# Antibody Fv variants against a Corynebacterium deoxyribose-phosphate aldolase

Target, deoxyribose-phosphate aldolase from Corynebacterium: MREYLDPLDKPTLDGPVTVLPTHLPLTGEHVRCVVGYPLGASQTLVKAAEARLAVAMGATEVEYVPRREYLTDPSALLSEFIAIKESVSEEIPLGLRVRQGEEEAVREVPAAWVTVS

Starting Fv, with heavy (H:) and light (L:) chains each numbered sequentially: VH: QVQLVQSGAEVKKPGSSVKVSCKASGYSIYDSFISWVRQAPGQGLEYLGIISPKYGYLNYNEKFKGRVTITADKSTSTAYMELSSLRSEDTAVYYCARMQVFPVPNGDKDAVWGQGTMVTVSS VL: DVVMTQSPLSLPVTLGQPASISCRSSQSLFSTLGVNYLYWFQQRPGQSPRRLIYEGSNRDSGVPDRFSGSGSGTDFTLKISRVEAEDVGVYYCMQNFALPLTFGQGTKLEIK

Folding the sequences together gives this model.
Amino acid sequence: MREYLDPLDKPTLDGPVTVLPTHLPLTGEHVRCVVGYPLGASQTLVKAAEARLAVAMGATEVEYVPRREYLTDPSALLSEFIAIKESVSEEIPLGLRVRQGEEEAVREVPAAWVTVS
Amino acid sequence: QVQLVQSGAEVKKPGSSVKVSCKASGYSIYDSFISWVRQAPGQGLEYLGIISPKYGYLNYNEKFKGRVTITADKSTSTAYMELSSLRSEDTAVYYCARMQVFPVPNGDKDAVWGQGTMVTVSS
Amino acid sequence: DVVMTQSPLSLPVTLGQPASISCRSSQSLFSTLGVNYLYWFQQRPGQSPRRLIYEGSNRDSGVPDRFSGSGSGTDFTLKISRVEAEDVGVYYCMQNFALPLTFGQGTKLEIK
């Protein structure tokens, strides 16, 4: 999967891509949009609203960066996951993006995948 | 109004399995977090596991090392807990409970417990 | 696992007098969401548990106002301002900050 994580990138759609919200709209069969990148510092409901908009603008799946203070609070991690998952339709997969060494902290979140970056 | 009705008492031999049902009325099991808790005679409460079908959430207490299987059936609005390789120390009342395990927007804040299912394990 | 410790384990009380039950956790239950993941349950003789208090201090619907929860972090208290005969039973605290969910040992409240 090719990642376009700079707002000034110009994504090419000749395969699966990961993009930022401002790269949308796009039309493709596998368009992953990352919300809250890079710091996860957006409020949870703002991430949820951006995820919903990303899907409306052509994202086929969504990934988010969790609020970093939640990494020591398993219930808060799950609460953020649920809030974002509720904002998109049931068929839209929702994944997590974490840093190296954070994988254990999120192991109980029922994300469709975990990207380490 | 909102009820969890459990299956009846069971007497089992060591080494066998038991499957307890928990039927919800007034709420959809699909949208619920259903926890399973047991209470040995004269003792306190012990967590077995939890399921949320809507979010694909499933957790088991590691103490039971894969002896517990929790499932749910949306069409019958029924959750199930199966405990295998039964031992005498598994003799307990088994409860299902609808409990909100964390704050969520528009989440269900009510707690509802089933009536309990006595499982007796003896030779 | 988070260890929940209740005190006392046995609590004989005269009708009309106050009762107080302590619960201590092995780690803070105060979440980054601004709530304590601490719950109080009542189990009357022969009955299923019933939730009394959620998130440390909030009474459940239908719970009399003589019950109150207080505390934060690692130390929590359930108070009954005036004990009535119907209050006989076992009281449990529970945490859901982390899985597995864990309960205190129980406090048996009896009328003297």

All structures and binding outcomes here were predicted by computation, and none was measured.

## The heavy-chain loops and CDR-L1

Design 1 swapped Y to F at position H:55 and T to N at L:32. H:Y55 had rested against target I82 and E86 and hydrogen-bonded to E86, while L:T32 had touched target Y70 and hydrogen-bonded to D73. The predicted effect on binding was unfavorable, so the starting Fv remained the template, the best design so far. No reliable pose emerged. Phenylalanine lacks the hydroxyl that could bond to E86, but neither swap was tested alone.

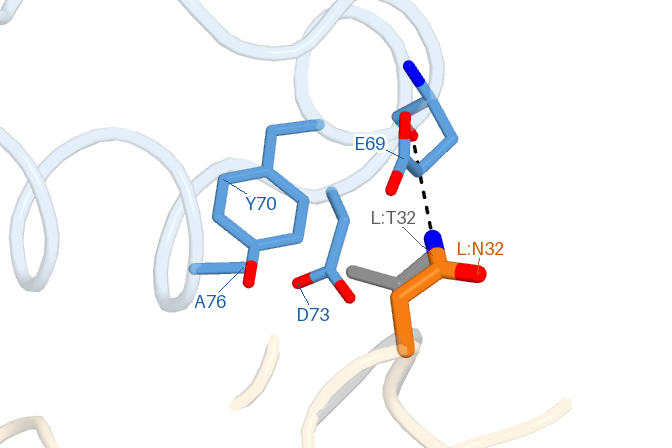
T to N at L:32 near target E69, Y70, D73 and A76, with the old side chain gray, the new one orange and target residues blue. These views use one predicted model apiece and draw its polar contacts as dashes; the text goes by what most predictions agree on, which may be fewer bonds.

Design 2 swapped G to F at H:56, V to L at H:101 and F to L at H:102. The glycine had grazed target P110, the valine had made no steady contact, and the phenylalanine had lain against S75 and L78. With these swaps, predicted engagement was severely impaired. The complex could not be modelled confidently, though losing the ring at H:102 was one plausible cost.

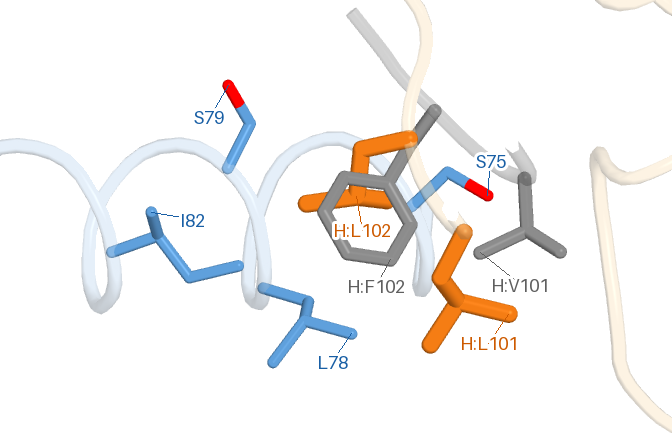
F to L at H:102 and V to L at H:101, with target S75, L78, S79 and I82.

Design 3 swapped Y to V at H:55, the partner of target I82 and E86, and S to T at L:31, which had just brushed target D73. For this binder, the pair was predicted to hinder binding badly. There was no dependable structure, but valine would probably be too short to replace the tyrosine's packing, and its side chain cannot hydrogen-bond.

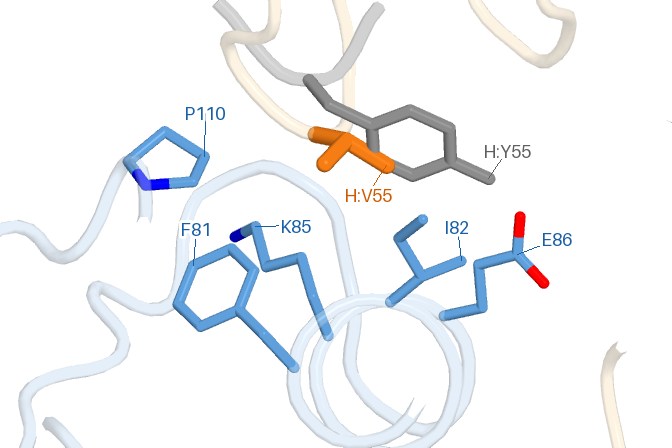
Y to V at H:55, with target F81, I82, K85, E86 and P110.

Design 4 swapped Y to D at H:30, T to G at L:32 and L to F at L:33. H:Y30 had hydrogen-bonded to target E90, L:T32 had engaged Y70 and D73, and L:L33 had leaned on Y70 and A76. The modelled interaction lost a great deal of strength against the template, and its geometry was uncertain. An aspartate near E90 may have been repelled, and glycine removed the polar side chain beside D73.

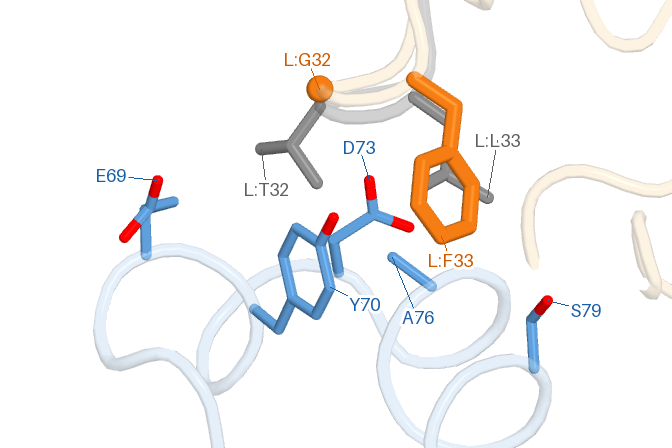
L to F at L:33 and T to G at L:32, with target E69, Y70, D73, A76 and S79.

## Around target D73, S75 and L78

Design 5 swapped Y to R at H:57, Y to F at L:37 and F to L at L:97. H:Y57 had covered target L78 and P110, L:Y37 had touched S75, and L:F97 had sat against D73 with a backbone hydrogen bond to S75. These swaps within the binding region strongly disfavored predicted binding. Without a trustworthy pose, the loss could not be assigned to any one of them.

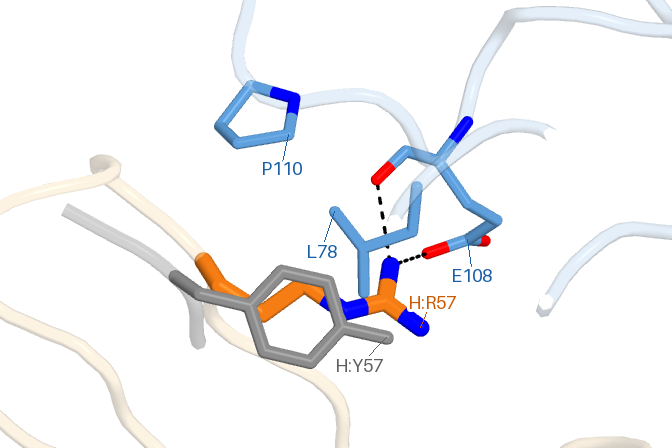
Y to R at H:57, with target L78, E108 and P110.

Design 6 swapped P to I at H:103 and T to N at L:32. The proline's backbone had hydrogen-bonded to target S79, and the threonine had contacted Y70 and D73. The computed call on binding was favorable, and this design became the template.

H:I103 kept the backbone bond. L:N32 kept the threonine's contacts and added a hydrogen bond to the backbone of target E69, while L:L33 came away from Y70. The longer reach of asparagine's amide may explain the gain, although the swaps were not separated. The result also made H:55 the likelier source of trouble in design 1.

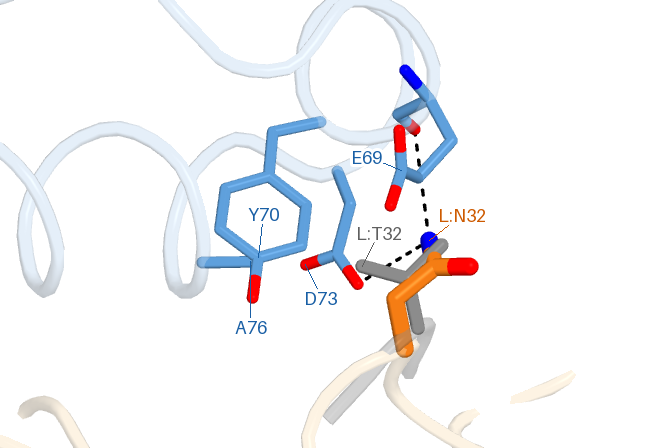
T to N at L:32, with target E69, Y70, D73 and A76.

Design 7 swapped Y to L at H:55, I to L at H:103 and Y to H at L:37. In the new template, H:Y55 had touched target I82, K85 and E86 and bonded to E86, H:I103 had bonded to S79, and L:Y37 had met S75. With these swaps, expected engagement fell sharply. No pose was convincing, but a poor result had again accompanied removal of H:Y55.

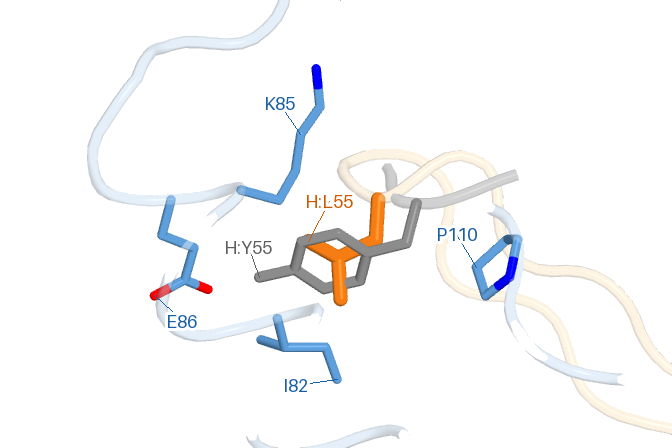
Y to L at H:55, with target I82, K85, E86 and P110.

Design 8 swapped Y to R at H:57, P to V at H:105 and Y to F at L:37. H:Y57 had rested on target L78 and P110, H:P105 had skimmed I82 and A83, and L:Y37 had contacted S75. For this binder, the set was predicted to be roughly binding-neutral, and it was not carried forward.

H:R57 held L78 but not P110, H:V105 had no steady partner, and L:F37 still met S75. Neither tyrosine therefore seemed essential. That cast suspicion on the L:97 swap in design 5, although the templates differed.

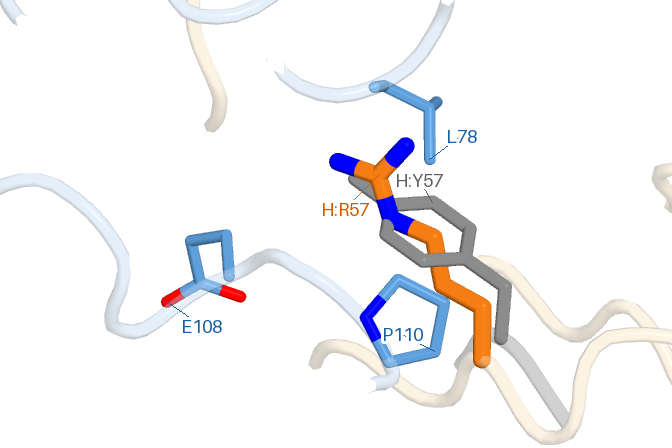
Y to R at H:57, with target L78, E108 and P110.

## CDR-L1 and CDR-H3

Design 9 swapped only L to N at L:33, where leucine had packed against target A76. The modelled interaction lost strength against the template. L:N33 still touched A76 and gained a hydrogen bond to target Y70, and L:N32 picked up packing against E69, so the contacts did not explain the loss. Perhaps stripping water from the amide cost more than its new bond repaid.

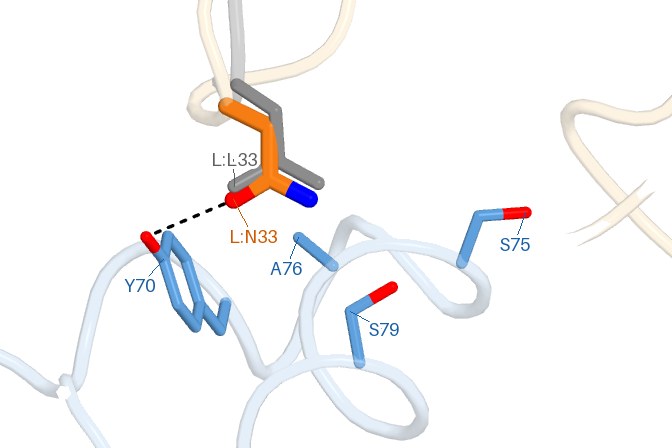
L to N at L:33, with target Y70, S75, A76 and S79.

Design 10 swapped P to R at H:105 and S to N at L:31. The proline had lightly touched target I82 and A83, and in this template the serine had hydrogen-bonded to D73. Together the swaps heavily disfavored predicted binding. The Fv could not be placed with confidence. Either larger side chain might have been hard to accommodate, and the serine's bond may have been lost.

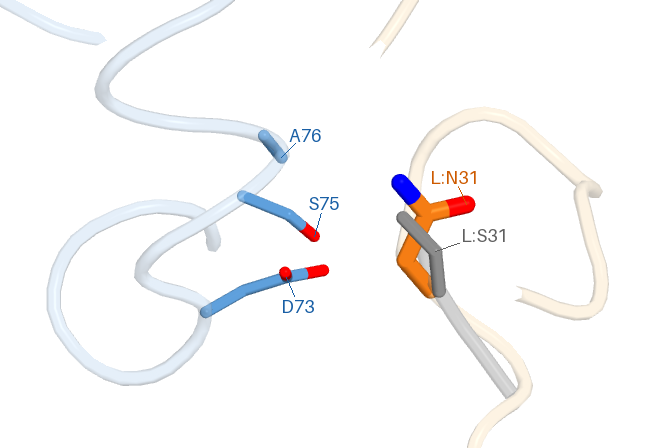
S to N at L:31, with target D73, S75 and A76.

Design 11 swapped F to Y at H:102, P to G at H:105 and N to P at L:32. H:F102 had lain against target S75 and L78, H:P105 had grazed I82 and A83, and L:N32 had touched Y70 and bonded to E69 and D73. The predicted call was unfavorable.

H:Y102 traded the old packing for a backbone hydrogen bond to target S79, and H:G105 made no lasting contact. L:P32 touched E69 and D73 without hydrogen bonds, as expected of a residue with neither a backbone NH nor a polar side chain. New contacts from L:L33 to Y70 and from L:Y37 to D73 apparently did not compensate.

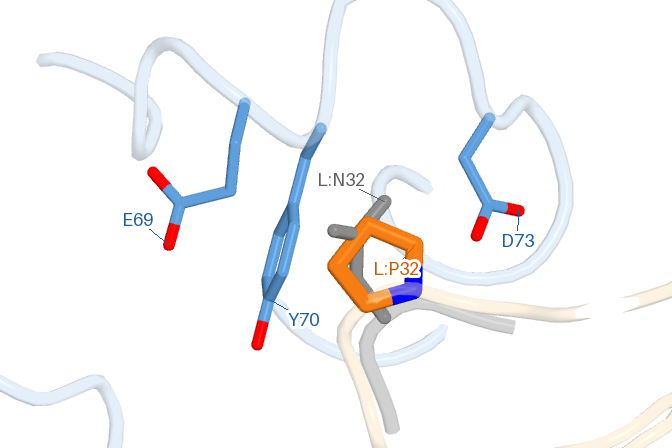
N to P at L:32, with target E69, Y70 and D73.

## Target E86 and E90, and the light-chain loops

Design 12 swapped Y to R at H:30, K to R at H:54 and L to I at L:33. The old residues had supplied, respectively, a hydrogen bond to target E90, a salt bridge to E86 and packing against A76. Once the binder took these on, its predicted engagement was impaired. No clear pose was available to explain why. Arginines near glutamates look complementary, but charge alone was a poor guide to this combination.

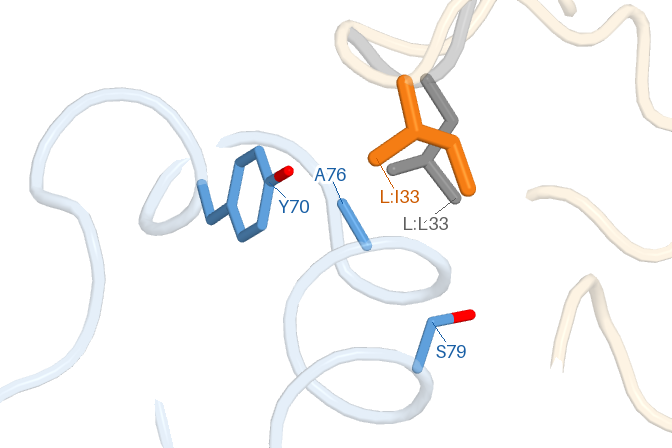
L to I at L:33, with target Y70, A76 and S79.

Design 13 swapped Y to L at H:30, P to G at H:105 and F to Y at L:97. H:Y30 had bonded to target E90, H:P105 had brushed I82 and A83, and L:F97 had covered D73 and P74 while its backbone bonded to S75. The set was predicted to hinder binding greatly, and the binding mode was unresolved. Leucine's side chain could not have bonded to E90, glycine may have loosened CDR-H3, and the added hydroxyl at L:97 may have lacked room.

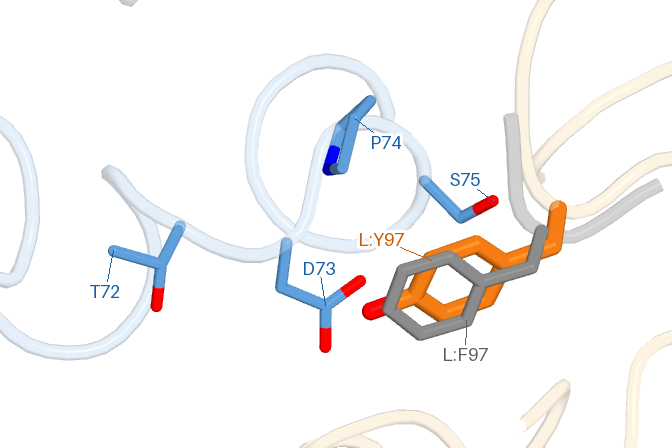
F to Y at L:97, with target T72, D73, P74 and S75.

## Around target S75 and P110

Design 14 swapped only Y to L at L:37, whose ring had pressed against target S75. The modelled interaction gained strength, and this design became the template. L:L37 hardly reached S75, while L:L33 gained packing against target S79. H:F102 lost its packing with S75, and L:F97 its packing with P74. The contacts gave no simple explanation, but a smaller hydrophobic side chain may have let CDR-L1 settle more comfortably against the target helix.

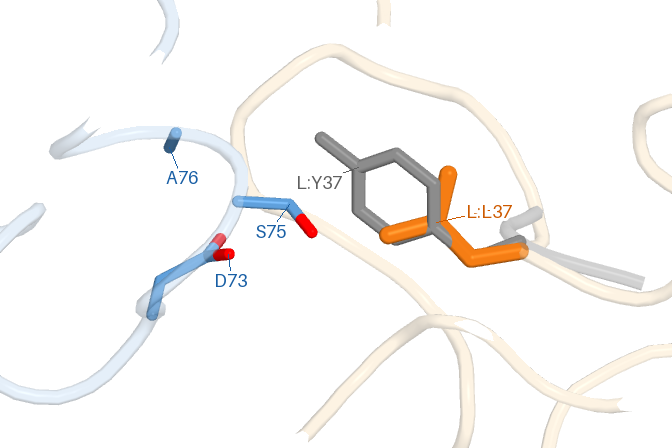
Y to L at L:37, with target D73, S75 and A76.

Design 15 swapped Y to L at H:57, I back to P at H:103 and N to G at L:96. The tyrosine had rested on target L78 and P110, and the other two had made backbone hydrogen bonds to S79 and S75, respectively. These swaps favored predicted binding, and all three entered the template.

Both backbone bonds survived, and H:L57 only skimmed target L78, E108 and P110. H:F102 regained S75, while L:F97 regained P74 and added a backbone-to-backbone hydrogen bond with S75. Glycine may have let CDR-L3 approach the helix more closely, although its contribution was not isolated.

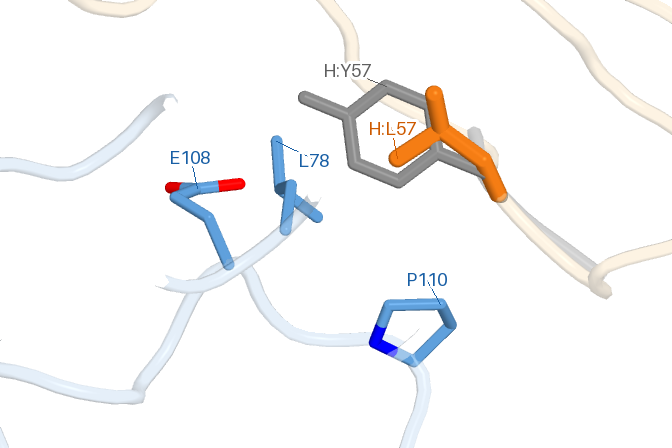
Y to L at H:57, with target L78, E108 and P110.

Design 16 swapped P to L at H:103, P to Y at H:105 and G to I at L:96. H:P103 had bonded to target S79, H:P105 had by now settled against A83, and L:G96 had bonded to S75. The computed call was strongly unfavorable.

H:L103 kept its bond, but H:Y105 left A83 and only grazed target L45. L:I96 lost its bond to S75, L:F97 also lost a backbone bond there, and L:L33 came off S79. A branched side chain at L:96 may have pushed the light chain away, with the bulk at H:105 another possible cost.

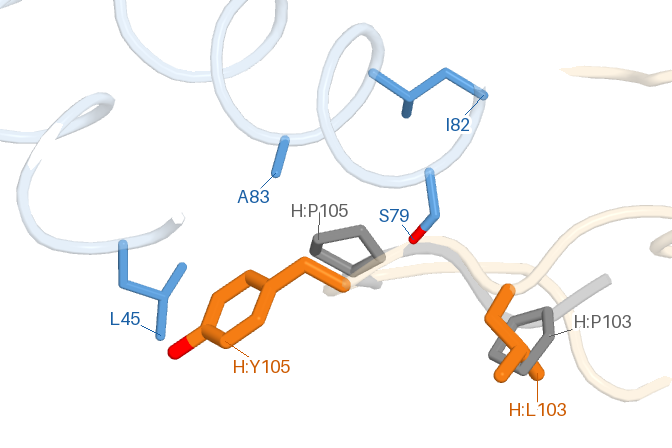
P to L at H:103 and P to Y at H:105, with target L45, S79, I82 and A83.

Design 17 swapped G to F at H:56 and L to F at H:57. Both had made only glancing contact, the glycine with target P110 and the leucine with L78, E108 and P110. With both rings added, expected engagement was impaired, and the template stood. H:F57 packed against L78 and P110, and H:F56 scarcely touched P110, while L:F97 lost its backbone-to-backbone bond with S75. Extra bulk in CDR-H2 may have shifted the Fv at the light chain's expense.

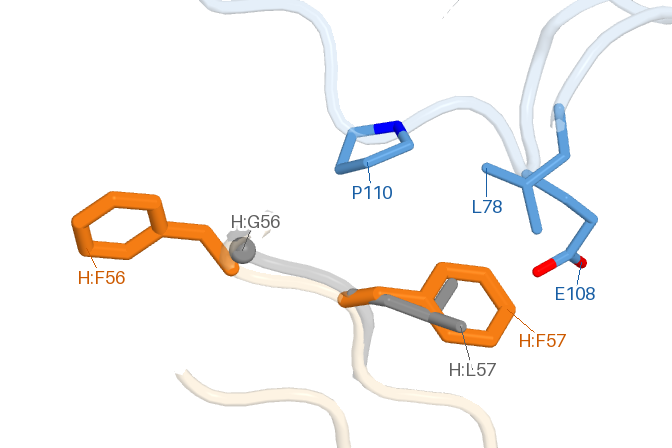
L to F at H:57 and G to F at H:56, with target L78, E108 and P110.

## The interface as a whole

Design 15 was the best overall, with a confidently modelled interface and far better predicted binding than the start. It carried Y to L at H:57, T to N at L:32, Y to L at L:37 and N to G at L:96.

Its sequence: VH: QVQLVQSGAEVKKPGSSVKVSCKASGYSIYDSFISWVRQAPGQGLEYLGIISPKYGLLNYNEKFKGRVTITADKSTSTAYMELSSLRSEDTAVYYCARMQVFPVPNGDKDAVWGQGTMVTVSS VL: DVVMTQSPLSLPVTLGQPASISCRSSQSLFSNLGVNLLYWFQQRPGQSPRRLIYEGSNRDSGVPDRFSGSGSGTDFTLKISRVEAEDVGVYYCMQGFALPLTFGQGTKLEIK

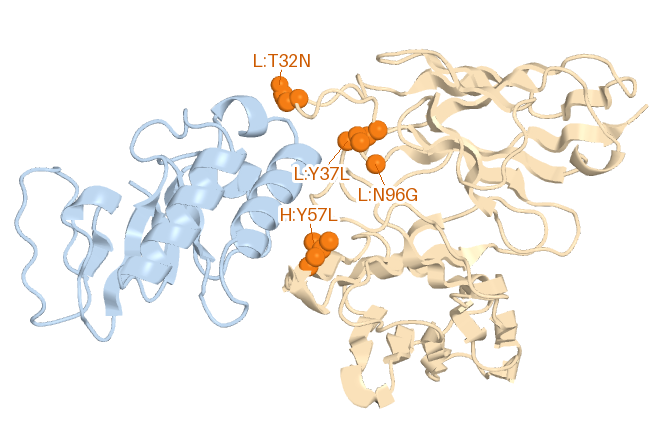
The whole final complex, with the target pale blue, the binder pale orange and side chains that differ from the start as orange spheres.

On the light chain, the predictions favored compact hydrogen-bonding residues around target D73, namely L:S31 and L:N32, the latter also reaching the E69 backbone. They favored leucine at L:33 against target A76 and S79, and leucine over tyrosine at L:37. Target S75 was best met by backbone bonds from L:G96 and L:F97, with the phenylalanine lying against D73 and P74.

On the heavy chain, the favored design covered target I82 with H:F33, H:Y55, H:F102 and H:V104, and A83 with H:P105. Polar groups met the target's glutamates: H:K54 and H:Y55 at E86, H:Y30 at E90 and H:N59 at E108. Support for these came from modelled contacts and combined swaps, and H:33, H:59 and H:104 were never varied. H:103 bonded to target S79 through its backbone with several different side chains, and H:57 needed no ring.

The predictions argued most directly against asparagine at L:33. From combined swaps, they also argued against replacing H:Y30, H:Y55, H:F102, L:S31 or L:F97, against proline at L:32, and against bulky residues at H:56, H:105 or L:96. Around target S75, they tended to favor small side chains and intact backbone hydrogen bonds over added bulk.